Mutations in a nanobody designed against a DUF3870 protein

The target is a DUF3870 domain-containing protein from Sporomusaceae, possibly a single domain of it: MDRTFQEHMVLFSGYAKLPIGITANEIYKVVGIVVLVNVNTGEIVEADCTLATKLARRHIADALTGYNLNQGMEDLVHLIDRIYQGGAKKSLITTIRIIYDKYRNYREENHMHSSG

The starting binder is a nanobody (VHH): QVQLQESGGGLVQAGGSLRLSCAASGSIFIIFSMGWYRQAPGKEREQVAGIRNTGITYYADSVKGRFTISRDNDTVYLQMNSLKPEDTAVYYCAAIARSALTYSPANQYWGQGTQVTVSS

In silico complex, binder last:
Amino acid sequence: MDRTFQEHMVLFSGYAKLPIGITANEIYKVVGIVVLVNVNTGEIVEADCTLATKLARRHIADALTGYNLNQGMEDLVHLIDRIYQGGAKKSLITTIRIIYDKYRNYREENHMHSSG
Amino acid sequence: QVQLQESGGGLVQAGGSLRLSCAASGSIFIIFSMGWYRQAPGKEREQVAGIRNTGITYYADSVKGRFTISRDNDTVYLQMNSLKPEDTAVYYCAAIARSALTYSPANQYWGQGTQVTVSS
């Protein structure tokens, strides 16, 4: 009997401060990333972020979508570093590291199905 | 929306090779990644290999050095060398894609599966 693999979609998010550097009394702005991950495979199925324009949001989402977090994050960080040359680059990379750490912690806490 | 058709499965002796193919078709779409997954009876489905539209690849530790994934447009291939009885499973093609015509969320699409049997 065929058995369909049941998808387990878990949402991970991260936020980091965006450098705005003007006055001491400014409210800090943040950049956020949200990813929907199939935790059985490690793949990002959908992504979004809080950049201001649709073009920028789509560009970052497309770069994240389909990435397998089980391979680590360095290839993803290198991709973002290359394709996004805006003021939010460092914040985006920091946010990706936060998301990766949350994913790894989730996997370790729920590690009943994968061991290397 | 996206239809995936696998081919290339079959019976092979241990140490042998097989090449799987998977063609994506359907409405206009952006394919972010394609990959191969396998499921043996009584086991959970695991990702064997994946390739992103950027060329970045992923391999499960159990197949590294023996399996090679490649992609030509909307067709993905899995070259499986040095096959072992433990590689016996139903192999599924999958893609993460979204419509190119709409601002729809991406989704994961699956093929029907193809049986690979490795005899000792």

The site spans target strands around E43 and V45, a helix carrying R58 and D62, and the loop from T65 to N68. Binder framework residues Y37 and Q47 hydrogen bond to target E43, while CDR1 and CDR2 meet the loop and CDR3 reaches the strands and helix. Residues are numbered sequentially along each chain, without an antibody numbering scheme. All structures and outcomes are computed predictions, and experiments might show something different.

Trial 1. The CDR3 mutations R98->H and A106->Y are predicted to destabilize the complex. Binder R98 forms a salt bridge with target D62 and lies against R58 despite their like charges, while binder A106 only grazes target V45, E46 and T65. The variant cannot be placed reliably. Histidine may lack the reach or charge for D62, or tyrosine may be too bulky, but the two effects cannot be separated.

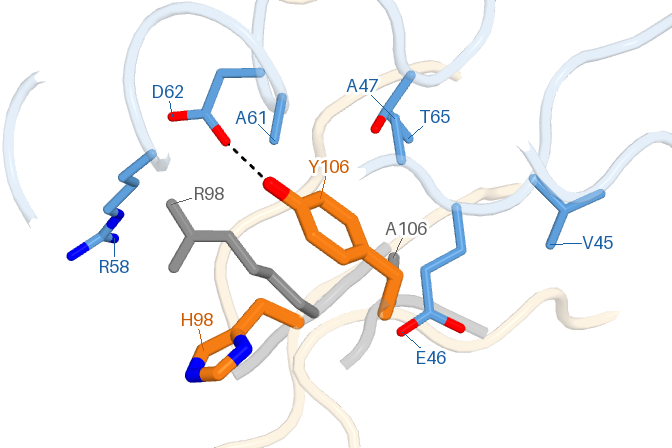
R98->H and A106->Y near target V45, E46, R58, D62 and T65, with old side chains gray, new ones orange and target residues blue. Here and below, any dashes link polar atoms that lie close in one sampled model; some don't hold up in repeat predictions, and the text doesn't count them.

Trial 2. With R52->K in CDR2, predicted binding is improved. The arginine hydrogen bonds to the backbone of target A63 and T65 and rests against G66 and Y67. Lysine keeps those bonds, adds one to the D62 backbone and rests against A63 and Y67. Its compact charged tip probably fits better among the carbonyls at the end of the helix. Binder T54 also gains contact with target L79, and K52 is carried forward.

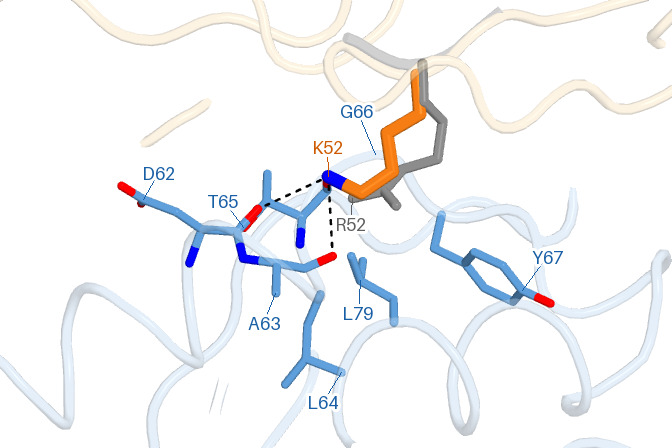
R52->K beside target D62, A63, T65, G66 and Y67.

Trial 3. Combining N53->D in CDR2 with A106->P in CDR3 scores above the best design so far. Position 53 makes no lasting target contact with either side chain. Binder P106 settles against target E46 and T65, which alanine only brushed, while framework R45 loses contact with target F5. Proline may fill the gap and stiffen CDR3, although neither mutation is tested alone. Both are kept.

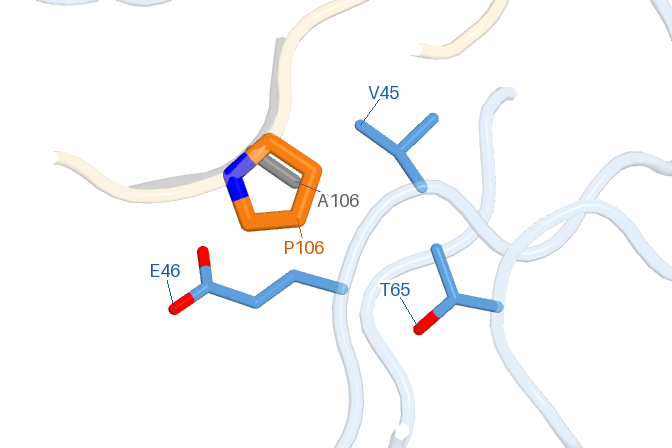
A106->P beside target V45, E46 and T65.

Trial 4. Predicted affinity falls sharply with N107->R in CDR3. The asparagine makes only glancing contact with target V45, and the arginine variant has no dependable binding pose. A long, charged side chain may crowd the interface or disturb the loop, but the contacts do not establish a cause. N107 stays.

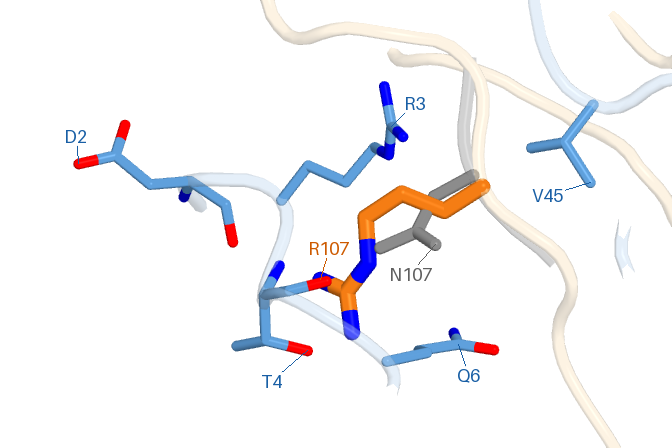
N107->R overlaid on the earlier design's pose, near target R3, T4, Q6 and V45.

Trial 5. The pair Y58->N in CDR2 and P106->A in CDR3 is far inferior by the score. Binder Y58 lies against target N70 and Q71 in this comparison, and binder P106 against target E46 and T65. The variant's position on the target is uncertain. Both mutations remove a ring from the interface, so lost packing is a plausible cause, though either site could be responsible. Neither is adopted.

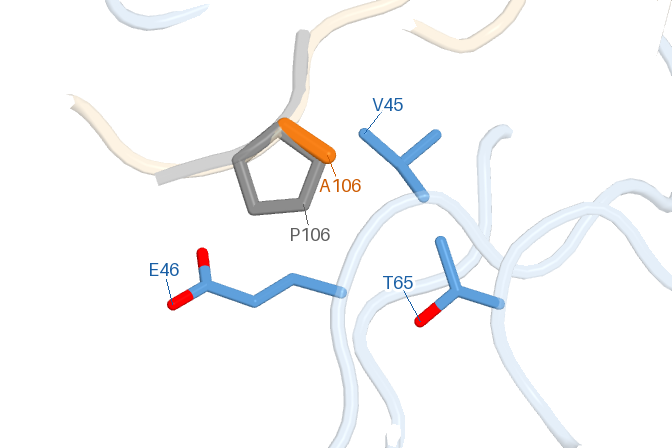
P106->A overlaid on the earlier design's pose, beside target V45, E46 and T65.

Trial 6. Predicted binding is essentially unchanged by T54->P in CDR2 together with I96->T in CDR3. Proline touches target L79 as T54 did. Binder I96 packs against target E43 and V45, whereas T96 hydrogen bonds to E43. Meanwhile binder Y37 and Q108 lose their hydrogen bonds to E43, and Q108 gains contact with V45. The new bond seems to displace existing ones, and the best design so far stands.

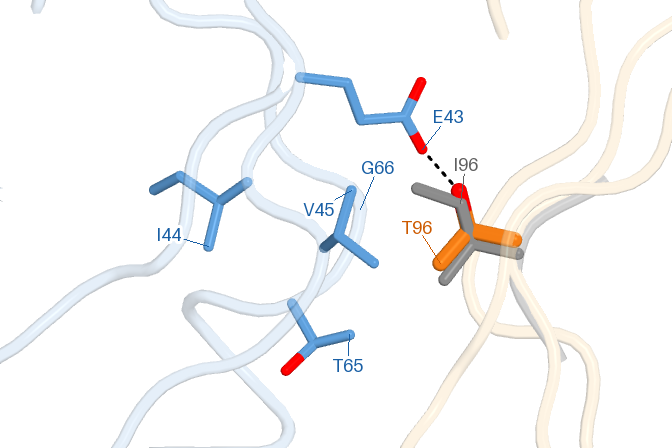
I96->T beside target E43, I44 and V45.

Trial 7. Q108->Y in CDR3 is predicted to stabilize the complex greatly. Glutamine hydrogen bonds to target N38 and E43. Tyrosine retains both partners, adds a bond to T41 and packs against M9, E43 and V45. In the framework, binder Y37 gains packing and Q47 a hydrogen bond with target E43, and the R45 backbone bonds to target N40. A ring with a polar tip appears well suited to this partly hydrophobic, partly polar patch. Y108 is carried forward.

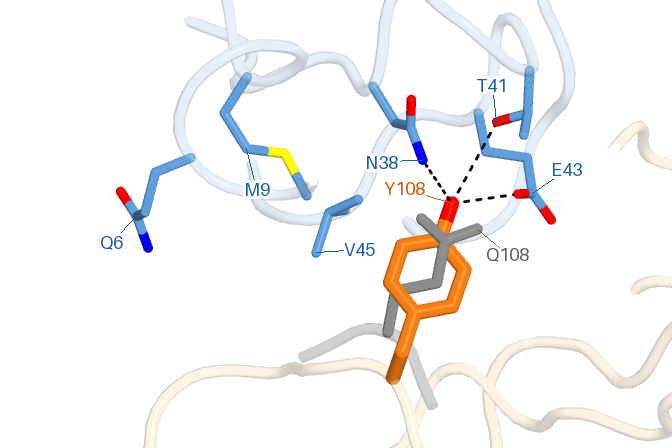
Q108->Y among target M9, N38, T41, E43 and V45.

Trial 8. F32->M in CDR1 scores about level with the best design so far. Methionine covers target D62 and T65 just as phenylalanine does, suggesting that this contact does not need an aromatic ring. Binder K52 shifts its packing from target A63 to G66, and binder R98 gains contact with target R58, with no clear net benefit. F32 is retained.

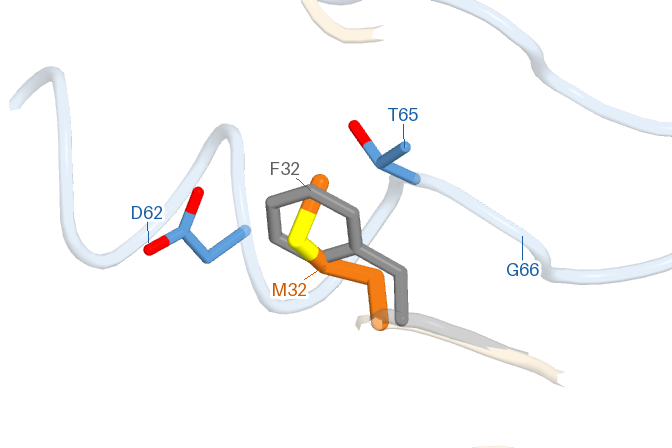
F32->M beside target D62, T65 and G66.

Trial 9. When S33->H in CDR1 is paired with Y108->I, predicted binding is greatly reduced. Histidine keeps the serine's contact with target G66 and adds a hydrogen bond to E43. Isoleucine touches target F5 and V45 but gives up the tyrosine's bonds to N38, T41 and E43 and its packing against M9 and E43. The binder R45 backbone also loses its bond to target N40. The losses at position 108 are the likelier cause, although H33 is not assessed separately. Both mutations are dropped.

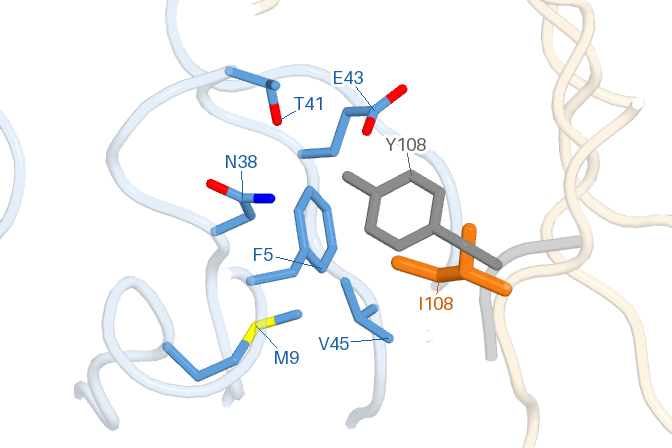
Y108->I among target F5, M9, N38, T41, E43 and V45.

Trial 10. The CDR3 pair P106->T and Y108->A scores far below the best design so far. Threonine trades the proline's contact with target T65 for V45, stays against E46 and adds a backbone hydrogen bond to it. Alanine scarcely reaches V45 and replaces none of the tyrosine's bonds. Binder Y37, R45 and Q47 also lose contacts with target E43, N40 and T41, respectively. Vacating the tyrosine's site probably outweighs anything T106 offers, and neither mutation is kept.

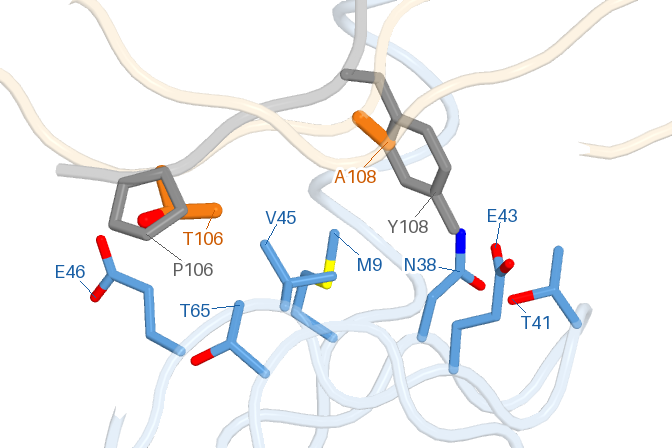
P106->T and Y108->A near target M9, N38, T41, E43, V45, E46 and T65.

Trial 11. F32->Y leaves predicted affinity about where it was. The ring still lies against target D62 and T65, and tyrosine adds a hydrogen bond to D62. That bond may only repay the cost of taking water away from the two polar groups. F32 again stays.

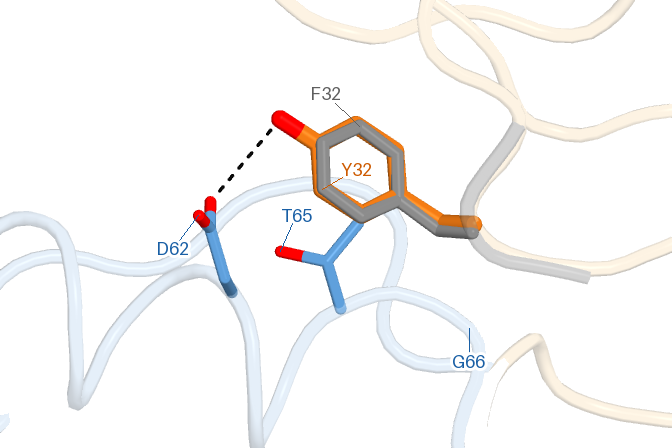
F32->Y beside target D62, T65 and G66.

Trial 12. R98->Q in CDR3 is predicted to destabilize the complex severely. In the best design so far, binder R98 sits near the like charge of target R58, and the starting salt bridge to D62 is no longer evident. A neutral residue might seem an easy gain, yet the glutamine variant yields no reliable pose. The contacts do not explain this. Arginine may support the loop or complement the acidic residues of the site, which would also fit trial 1, and it is retained.

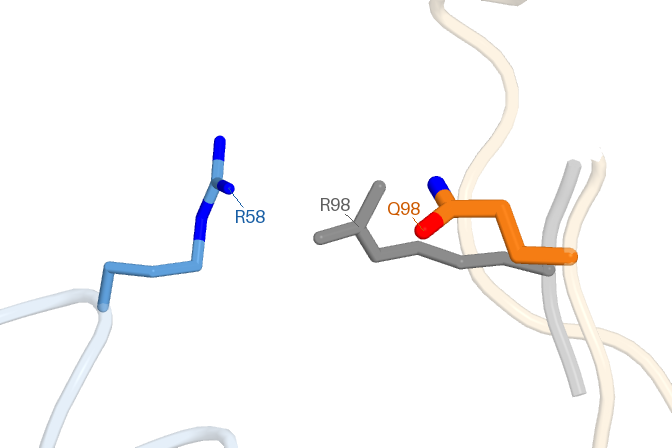
R98->Q overlaid on the earlier design's pose, near target R58.

Trial 13. Predicted affinity falls with Y58->L in CDR2. Tyrosine rests against target N68 and N70 in this comparison. Leucine touches both, and Q71 as well, while binder K52 loses its packing against target A63. Touching more residues does not help here, perhaps because a flat ring suits these amide side chains better than a branched aliphatic group does. Y58 stays.

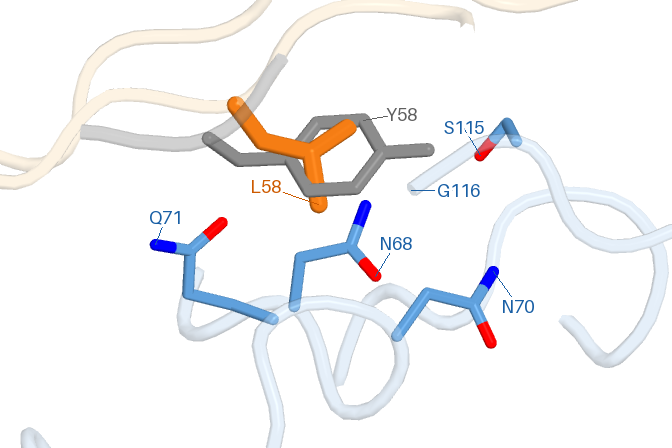
Y58->L beside target N68, N70 and Q71.

Trial 14. The CDR2 mutation I56->T is much inferior by the score. Isoleucine packs against target Y67 and D75, whereas the threonine variant cannot be positioned with confidence. Threonine is also branched but is smaller and more polar, so the result suggests that hydrophobic bulk against Y67 matters. I56 is kept.

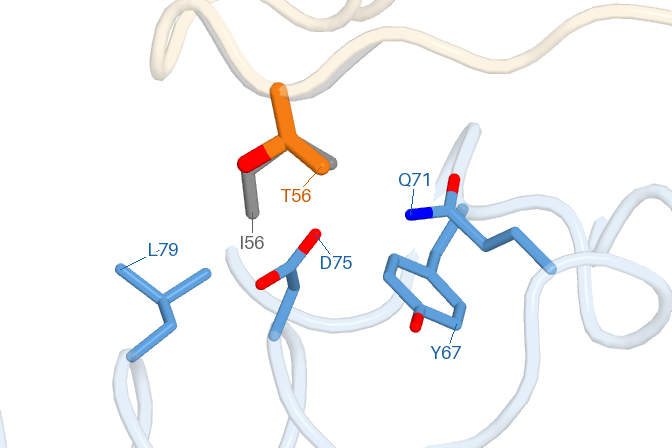
I56->T overlaid on the earlier design's pose, near target Y67, Q71, D75 and L79.

Trial 15. With Y108->L alone, predicted binding is sharply reduced. Leucine holds no persistent target contact in place of the tyrosine's packing and its bonds to N38, T41 and E43. Binder Y37 and K52 lose packing against target E43 and A63, respectively, and the T57 backbone loses its bond to target Q71. This isolates the importance of Y108, which remains, and suggests that hydrophobicity alone is insufficient here.

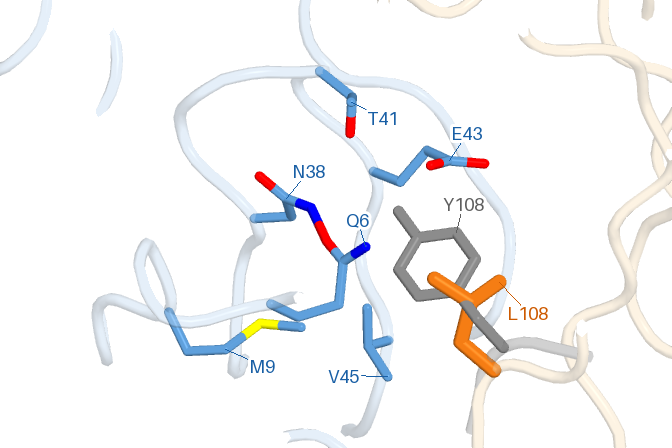
Y108->L among target M9, N38, T41, E43 and V45.

Trial 16. Together, Y58->V and Y108->F score well below the best design so far, a large drop. No trustworthy pose emerges. Valine removes the ring that lies against target N68 and N70, and phenylalanine lacks the hydroxyl available for bonding around N38, T41 and E43. Since trial 13 shows that position 58 is itself sensitive, the loss cannot be assigned to the hydroxyl alone. Neither mutation is adopted.

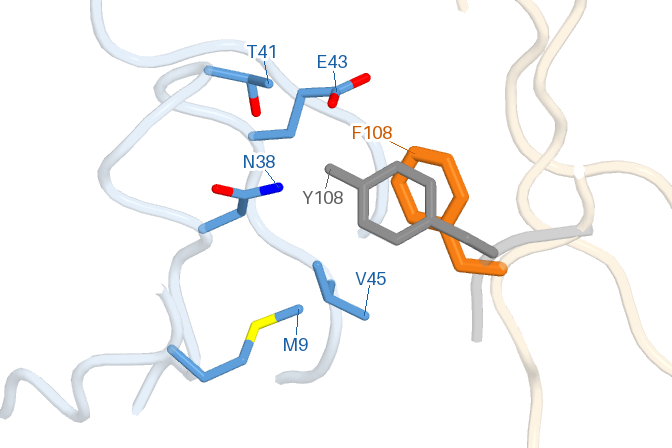
Y108->F overlaid on the earlier design's pose, among target M9, N38, T41, E43 and V45.

The best design overall comes from trial 7 and carries R52->K, N53->D, A106->P and Q108->Y. It scores far above the starting design, and its interface is predicted with confidence.

Its sequence is: QVQLQESGGGLVQAGGSLRLSCAASGSIFIIFSMGWYRQAPGKEREQVAGIKDTGITYYADSVKGRFTISRDNDTVYLQMNSLKPEDTAVYYCAAIARSALTYSPPNYYWGQGTQVTVSS

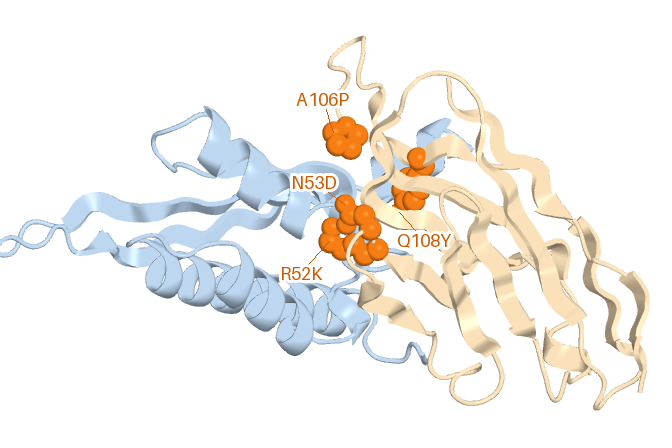
The whole final complex, with the target pale blue, the binder pale orange and side chains that differ from the start as orange spheres.

The predictions favor a binder that holds both the target's strands and the loop after its D62 helix. On the strands, they favor tyrosine at binder position 108, packing against target M9 and V45 and hydrogen bonding to N38, T41 and E43, with framework Y37 and Q47 also engaging E43. At the loop, they favor lysine at 52 for the backbone carbonyls, hydrophobic isoleucine at 56 against target Y67, and tyrosine at 58 against target N68 and N70. Arginine is preferred at 98 despite the nearby target R58. Proline at 106 fits against target E46 and T65, though its benefit is seen only alongside D53. Position 32 accepts phenylalanine, methionine or tyrosine about equally.

The predictions disfavor aliphatic replacements for Y58 or Y108, a smaller polar residue at 56, glutamine at 98 and arginine at 107. An added hydrogen bond or the removal of a like charge is no guarantee of better predicted binding, especially when established packing or bonds are given up in exchange.